A lysine on one of the target's helices, held by a pair of antibody aspartates, marks this site on leucyl/phenylalanyl-tRNA--protein transferase from Deinococcus radiodurans. Nothing here is measured; structures and outcomes alike are predictions.

Target: MLAHMPAARTFLQHPDPLTREIAEGYAGGSFLMDNGDGLRWYGVPGRALVPLTEDAGLHVARRMRRELKHFRPSVDLAFDEVIAGCRGHLPGSPERDGEWISDELVEIYQHLHTTGLAHSFEVWQGDELAGGVLGLALGGAFIAESKFHRLTNGSKAALIHLAEHLDRQGFALLDAQIQNPHLATLGVYEVTDKEYRRLLRRALALDVEL

Starting antibody Fv: VH: QVQLQESGPGLVKPSQTLSLTCSFSGFSLSTEGVGVGWIRQPSGKGLEWLAYIYWDDDKRYNPSLKSRLTISKDTSKNQVSLKITSVTAADTAVYFCARDLEYDFRGWPEFDYWGQGTLVTVSS VL: DIQMTQSTSSLSASVGDRVTITCRASQGISNYLSWYQQKPGKAVKLLIYKASKLQSGVPSRFSGSGSGTDYTLTISSLQQEDFATYFCQQYYKYPWTFGQGTKLEIK

Numbering is sequential along each chain. Antibody residues are marked heavy or light, and all others belong to the target.

Does heavy Arg106Asn/Gly107Trp/Trp108Thr strengthen binding? In CDR-H3, the arginine forms a salt bridge with Glu145 and lies against Phe31, Met33 and Trp100, while the other two residues touch little. No, predicted binding gets far weaker than at the start. No reliable pose emerges, so contacts cannot explain the loss.

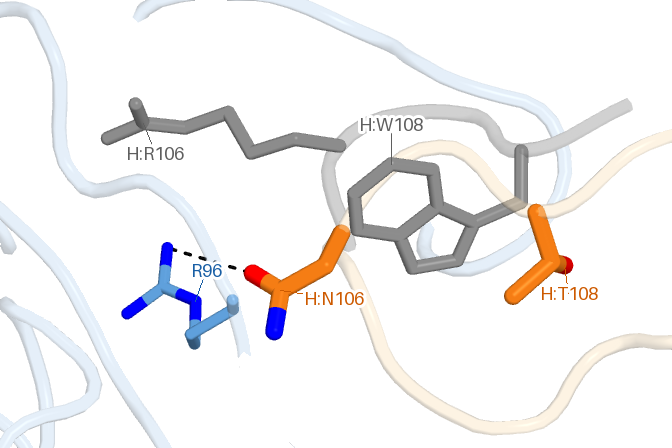
Heavy Arg106Asn/Trp108Thr near Arg96, with the old binder overlaid on the new pose, old side chains gray, new ones orange and target residues blue. Dashes in these pictures mark polar contacts in a single prediction; the text counts only contacts that most of the models share.

How does heavy Asp58Glu/Arg60Ser with light Ser30Thr affect complex formation? In CDR-H2, the aspartate meets Lys156 and Thr185, and the arginine covers Pro181, Ala184 and Thr185. The CDR-L1 serine touches Tyr42. Complex formation is predicted to be strongly favoured, making this the best design so far. Heavy Glu58 keeps the Lys156 salt bridge and hydrogen-bonds to His59, heavy Ser60 only grazes the target, and light Thr30 stays on Tyr42. Longer reach and less positive charge near Lys156 may both help.

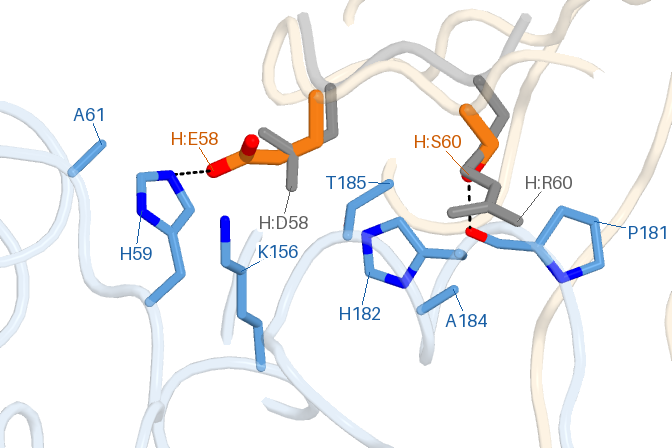
Heavy Asp58Glu/Arg60Ser with His59, Lys156, Pro181 and Thr185.

Would switching to heavy Glu58Asp with light Trp96Arg improve our hit? The glutamate links His59 and Lys156, and the CDR-L3 tryptophan rests on Asn180 and Pro181. No, a setback is predicted. The His59 bond disappears and light Arg96 touches only Pro181, so either the shorter acid or the lost ring could be responsible.

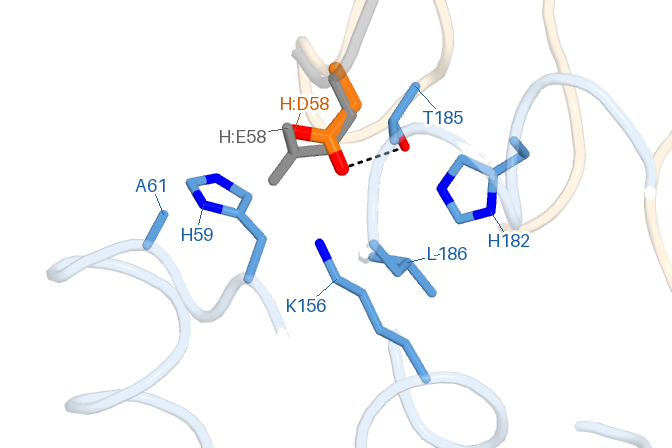
Heavy Glu58Asp with His59, Lys156 and Thr185.

Is heavy Glu58Asp/Gly107Tyr with light Thr30Ser worth synthesizing for tighter binding? The glutamate reaches His59, the glycine has no steady partner, and the threonine touches Tyr42. No, it is predicted to bind far worse. The His59 and Tyr42 contacts go, and heavy Tyr107 finds no lasting partner. Replacing glycine may also strain the loop, though that substitution is not isolated.

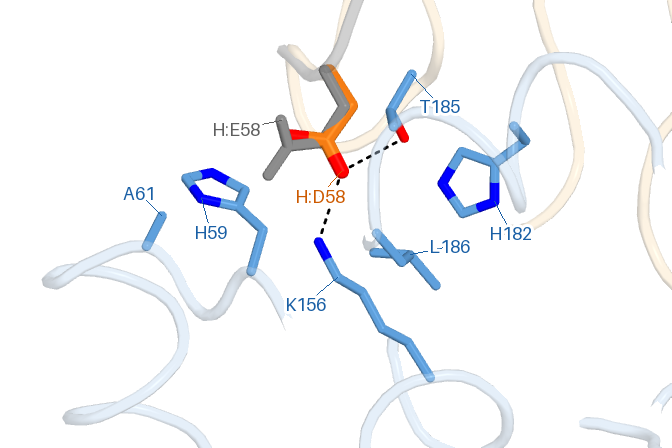
Heavy Glu58Asp beside His59, Lys156 and His182.

Does heavy Glu110Asp with light Thr30Ser strengthen binding? The CDR-H3 glutamate makes no stable contact, while the threonine lies on Tyr42. No, predicted binding stays about the same, and neither substitution is kept. The shorter acid also lacks a partner and serine still touches Tyr42, which may explain the tolerance.

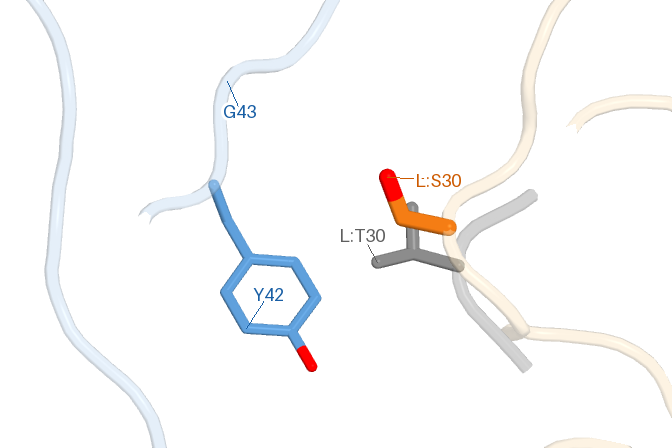
Light Thr30Ser with Tyr42 and Gly43.

What does heavy Asp56Glu with light Trp96Tyr do to complex formation? The aspartate bonds to Lys156 and His182, and the tryptophan covers Asn180 and Pro181. Formation is predicted to be essentially unaffected, so the variant is set aside. Both replacements preserve those contacts, probably because acid and ring remain. The tyrosine's extra hydrogen bond to the Gln179 backbone brings no evident gain.

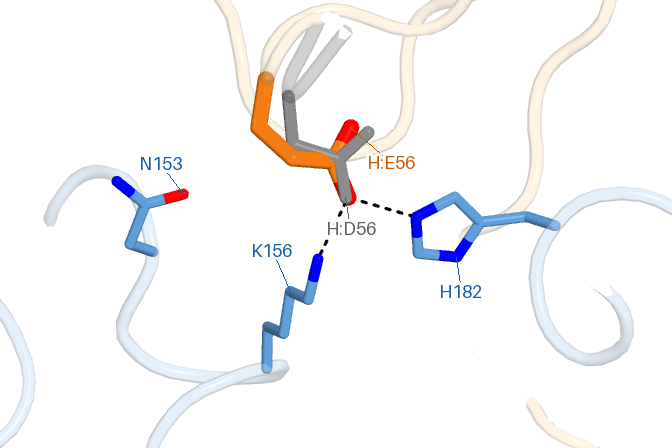
Heavy Asp56Glu with Asn153, Lys156 and His182.

Would heavy Asp100Tyr improve our hit? This CDR-H3 aspartate only brushes Pro181. No, the modelled change is lateral and is not kept. Tyrosine settles against Pro181, but CDR-H2 loses contacts with Lys156, including the heavy Glu58 salt bridge, perhaps cancelling the benefit.

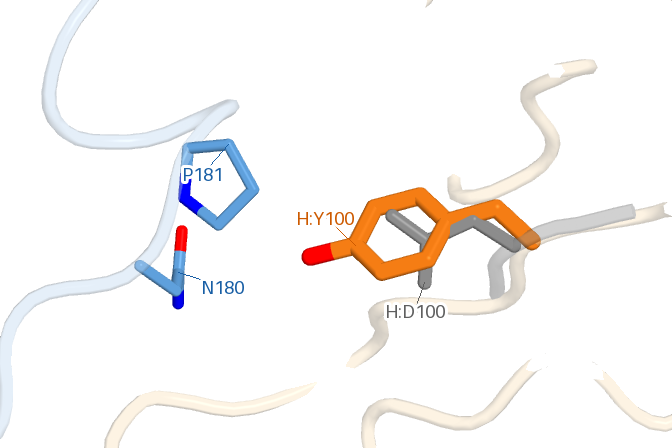
Heavy Asp100Tyr with Asn180 and Pro181.

Is heavy Glu58Ser/Asp104Tyr with light Tyr92Val worth making? The glutamate holds His59 and Lys156, and the CDR-H3 aspartate pairs with Arg96 and hydrogen-bonds to Trp100, Ser146 and Lys147. The CDR-L3 tyrosine contacts Gly43, Val44, Pro45 and Ile178. Yes, probably: a slight predicted gain makes it the best design so far. Heavy Tyr104 lies against Cys86, Arg96 and Phe148 and bonds to the Pro94 backbone. Light Val92 retains Val44 and Pro45, while heavy Ser58 reaches only Thr185. New aromatic packing may outweigh the lost salt bridges.

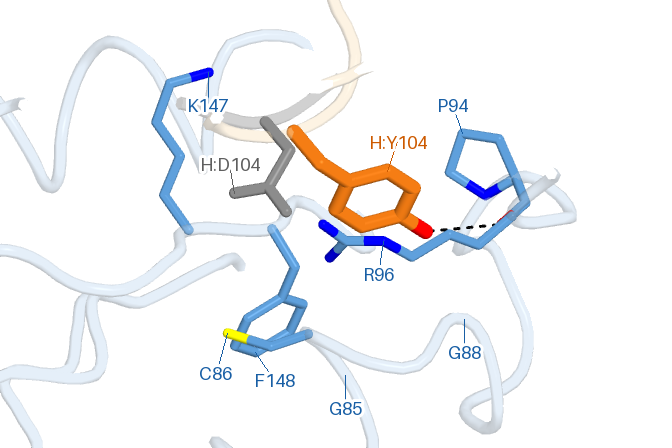
Heavy Asp104Tyr with Cys86, Pro94, Arg96 and Phe148.

Does light Thr30Ser/Tyr94Trp strengthen binding? The threonine meets Tyr42 and Gly43, and the CDR-L3 tyrosine rests on Gln179 and Pro181. No, computed binding hardly moves, and both are dropped. Serine loses Tyr42, while tryptophan reproduces the tyrosine's contacts, suggesting that either ring can serve.

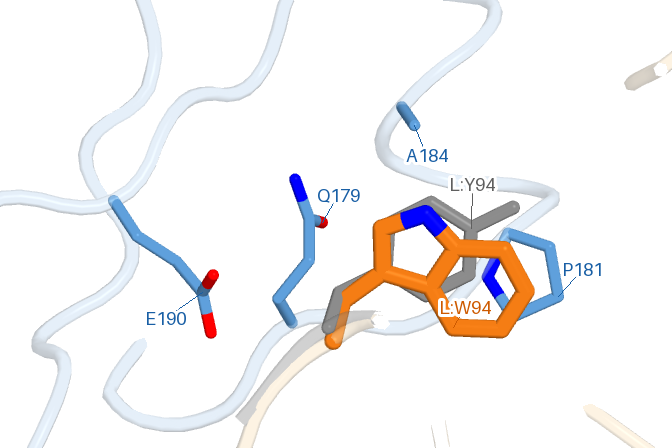
Light Tyr94Trp with Gln179, Pro181 and Glu190.

How does complex formation respond to light Val92Tyr/Tyr94Trp? The valine touches Val44 and Pro45, and the tyrosine Gln179 and Pro181. It is predicted to be strongly disfavoured. Both new rings add contacts, but heavy Tyr104 loses Phe148 and its bond to Pro94. Since light Trp94 is tolerated in the previous variant, light Tyr92, alone or with it, may unsettle the revised CDR-H3.

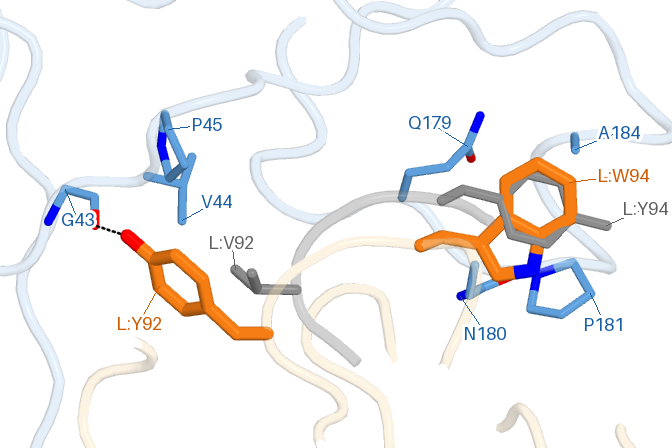
Light Val92Tyr/Tyr94Trp with Val44, Pro45, Gln179 and Pro181.

Would heavy Tyr54Asn with light Tyr49Thr/Lys93His improve our hit? The CDR-H2 tyrosine covers Pro181 and His182, the light framework tyrosine grazes Gly98, and the CDR-L3 lysine touches Gly46. No, a large setback is predicted. Heavy Asn54 bonds to Thr185 and light His93 to Glu190, while light Thr49 has no steady contact. The new polar bonds may not repay the lost aromatic packing, though no single substitution can be blamed.

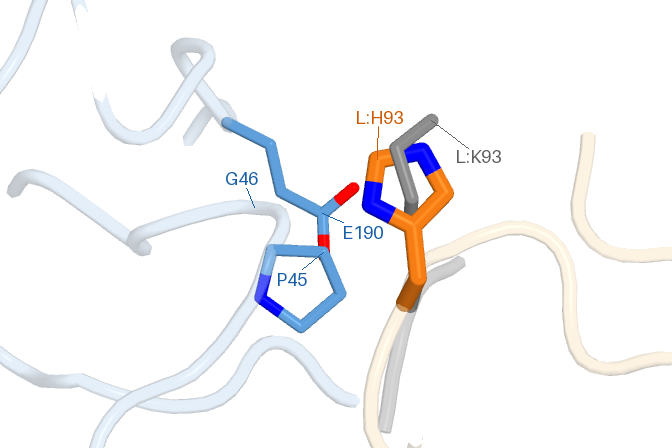
Light Lys93His with Pro45, Gly46 and Glu190.

Is heavy Ser58Glu worth synthesizing? The serine hydrogen-bonds to Thr185. Yes, likely so: predicted binding improves slightly, and this becomes the best design so far. Glutamate regains His59 and the Lys156 salt bridge. This lone substitution suggests a modest benefit from an acid long enough to reach both.

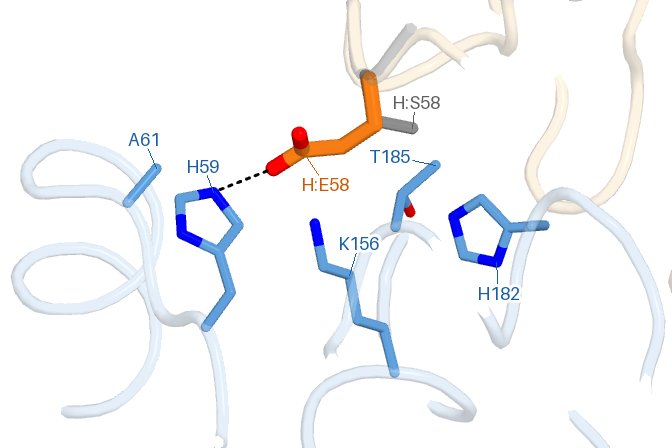
Heavy Ser58Glu with His59, Lys156 and Thr185.

Does heavy Tyr103Val strengthen binding? This CDR-H3 ring lies against Pro94 and His149. No, modelled binding is about the same, and tyrosine stays. Valine loses His149 but keeps Pro94, and its backbone bonds to Lys147, so the ring appears dispensable.

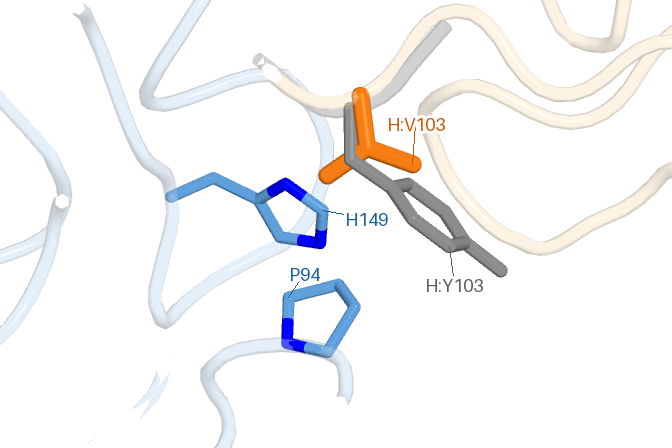
Heavy Tyr103Val with Pro94 and His149.

What does heavy Arg106Leu do to complex formation? The arginine pairs with Glu145, hydrogen-bonds to Gln177 and the Leu32 backbone, and nestles among Phe31, Met33, Trp100 and Ile178. Formation is predicted to be strongly disfavoured, so arginine stays. Leucine retains only Met33 and Trp100. This pocket apparently needs length and a charged, hydrogen-bonding tip as well as nonpolar contact.

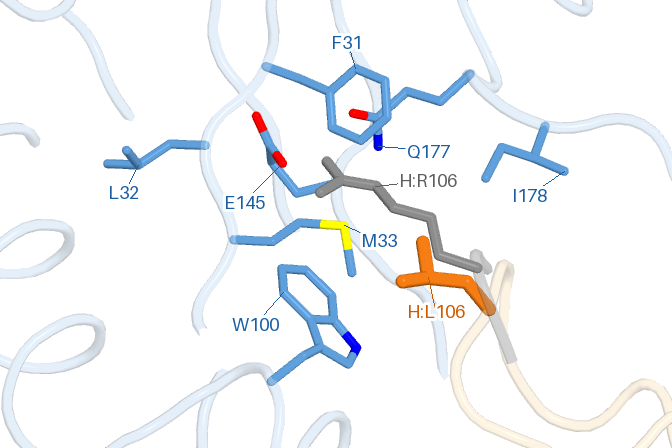
Heavy Arg106Leu with Phe31, Met33, Trp100, Glu145 and Gln177.

The best design overall carries heavy Asp58Glu/Arg60Ser/Asp104Tyr and light Ser30Thr/Tyr92Val. It is predicted to bind far better than the start, with a confidently modelled interface.

Final sequence: VH: QVQLQESGPGLVKPSQTLSLTCSFSGFSLSTEGVGVGWIRQPSGKGLEWLAYIYWDDEKSYNPSLKSRLTISKDTSKNQVSLKITSVTAADTAVYFCARDLEYYFRGWPEFDYWGQGTLVTVSS VL: DIQMTQSTSSLSASVGDRVTITCRASQGITNYLSWYQQKPGKAVKLLIYKASKLQSGVPSRFSGSGSGTDYTLTISSLQQEDFATYFCQQYVKYPWTFGQGTKLEIK

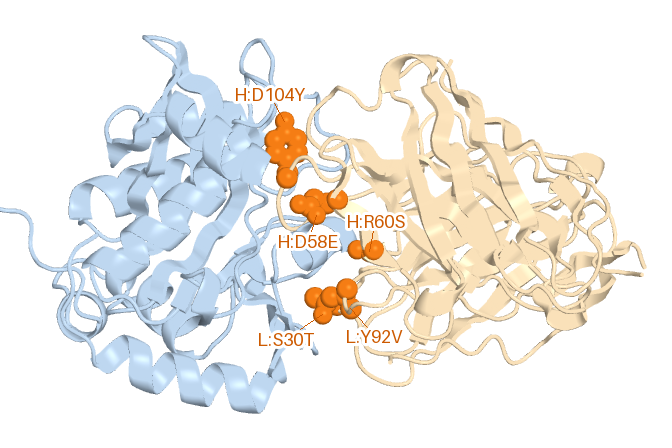
The final complex, with the target pale blue, the binder pale orange and side chains that differ from the start as orange spheres.

The predictions favour an interface anchored by CDR-H3, most clearly by heavy Arg106 facing Glu145. Beside it, heavy Phe105, never varied, sits among Ala144, Leu159 and Leu183. Heavy Tyr104 is favoured in the company of a compact light Val92. Around Lys156, the predictions prefer acids: either length at heavy 56, and glutamate at heavy 58. Small heavy Ser60 and light Thr30 arrive with the large gain, but their shares are unknown. Aromatic rings at heavy 54, light 94 and light 96 suit the Pro181 surface.

The predictions argue against replacing heavy Arg106. Less certainly, because the substitutions come in groups, they also discourage bulk at heavy 107, pairing light Tyr92 with light Trp94, and trading the rings around Pro181 for polar or charged side chains.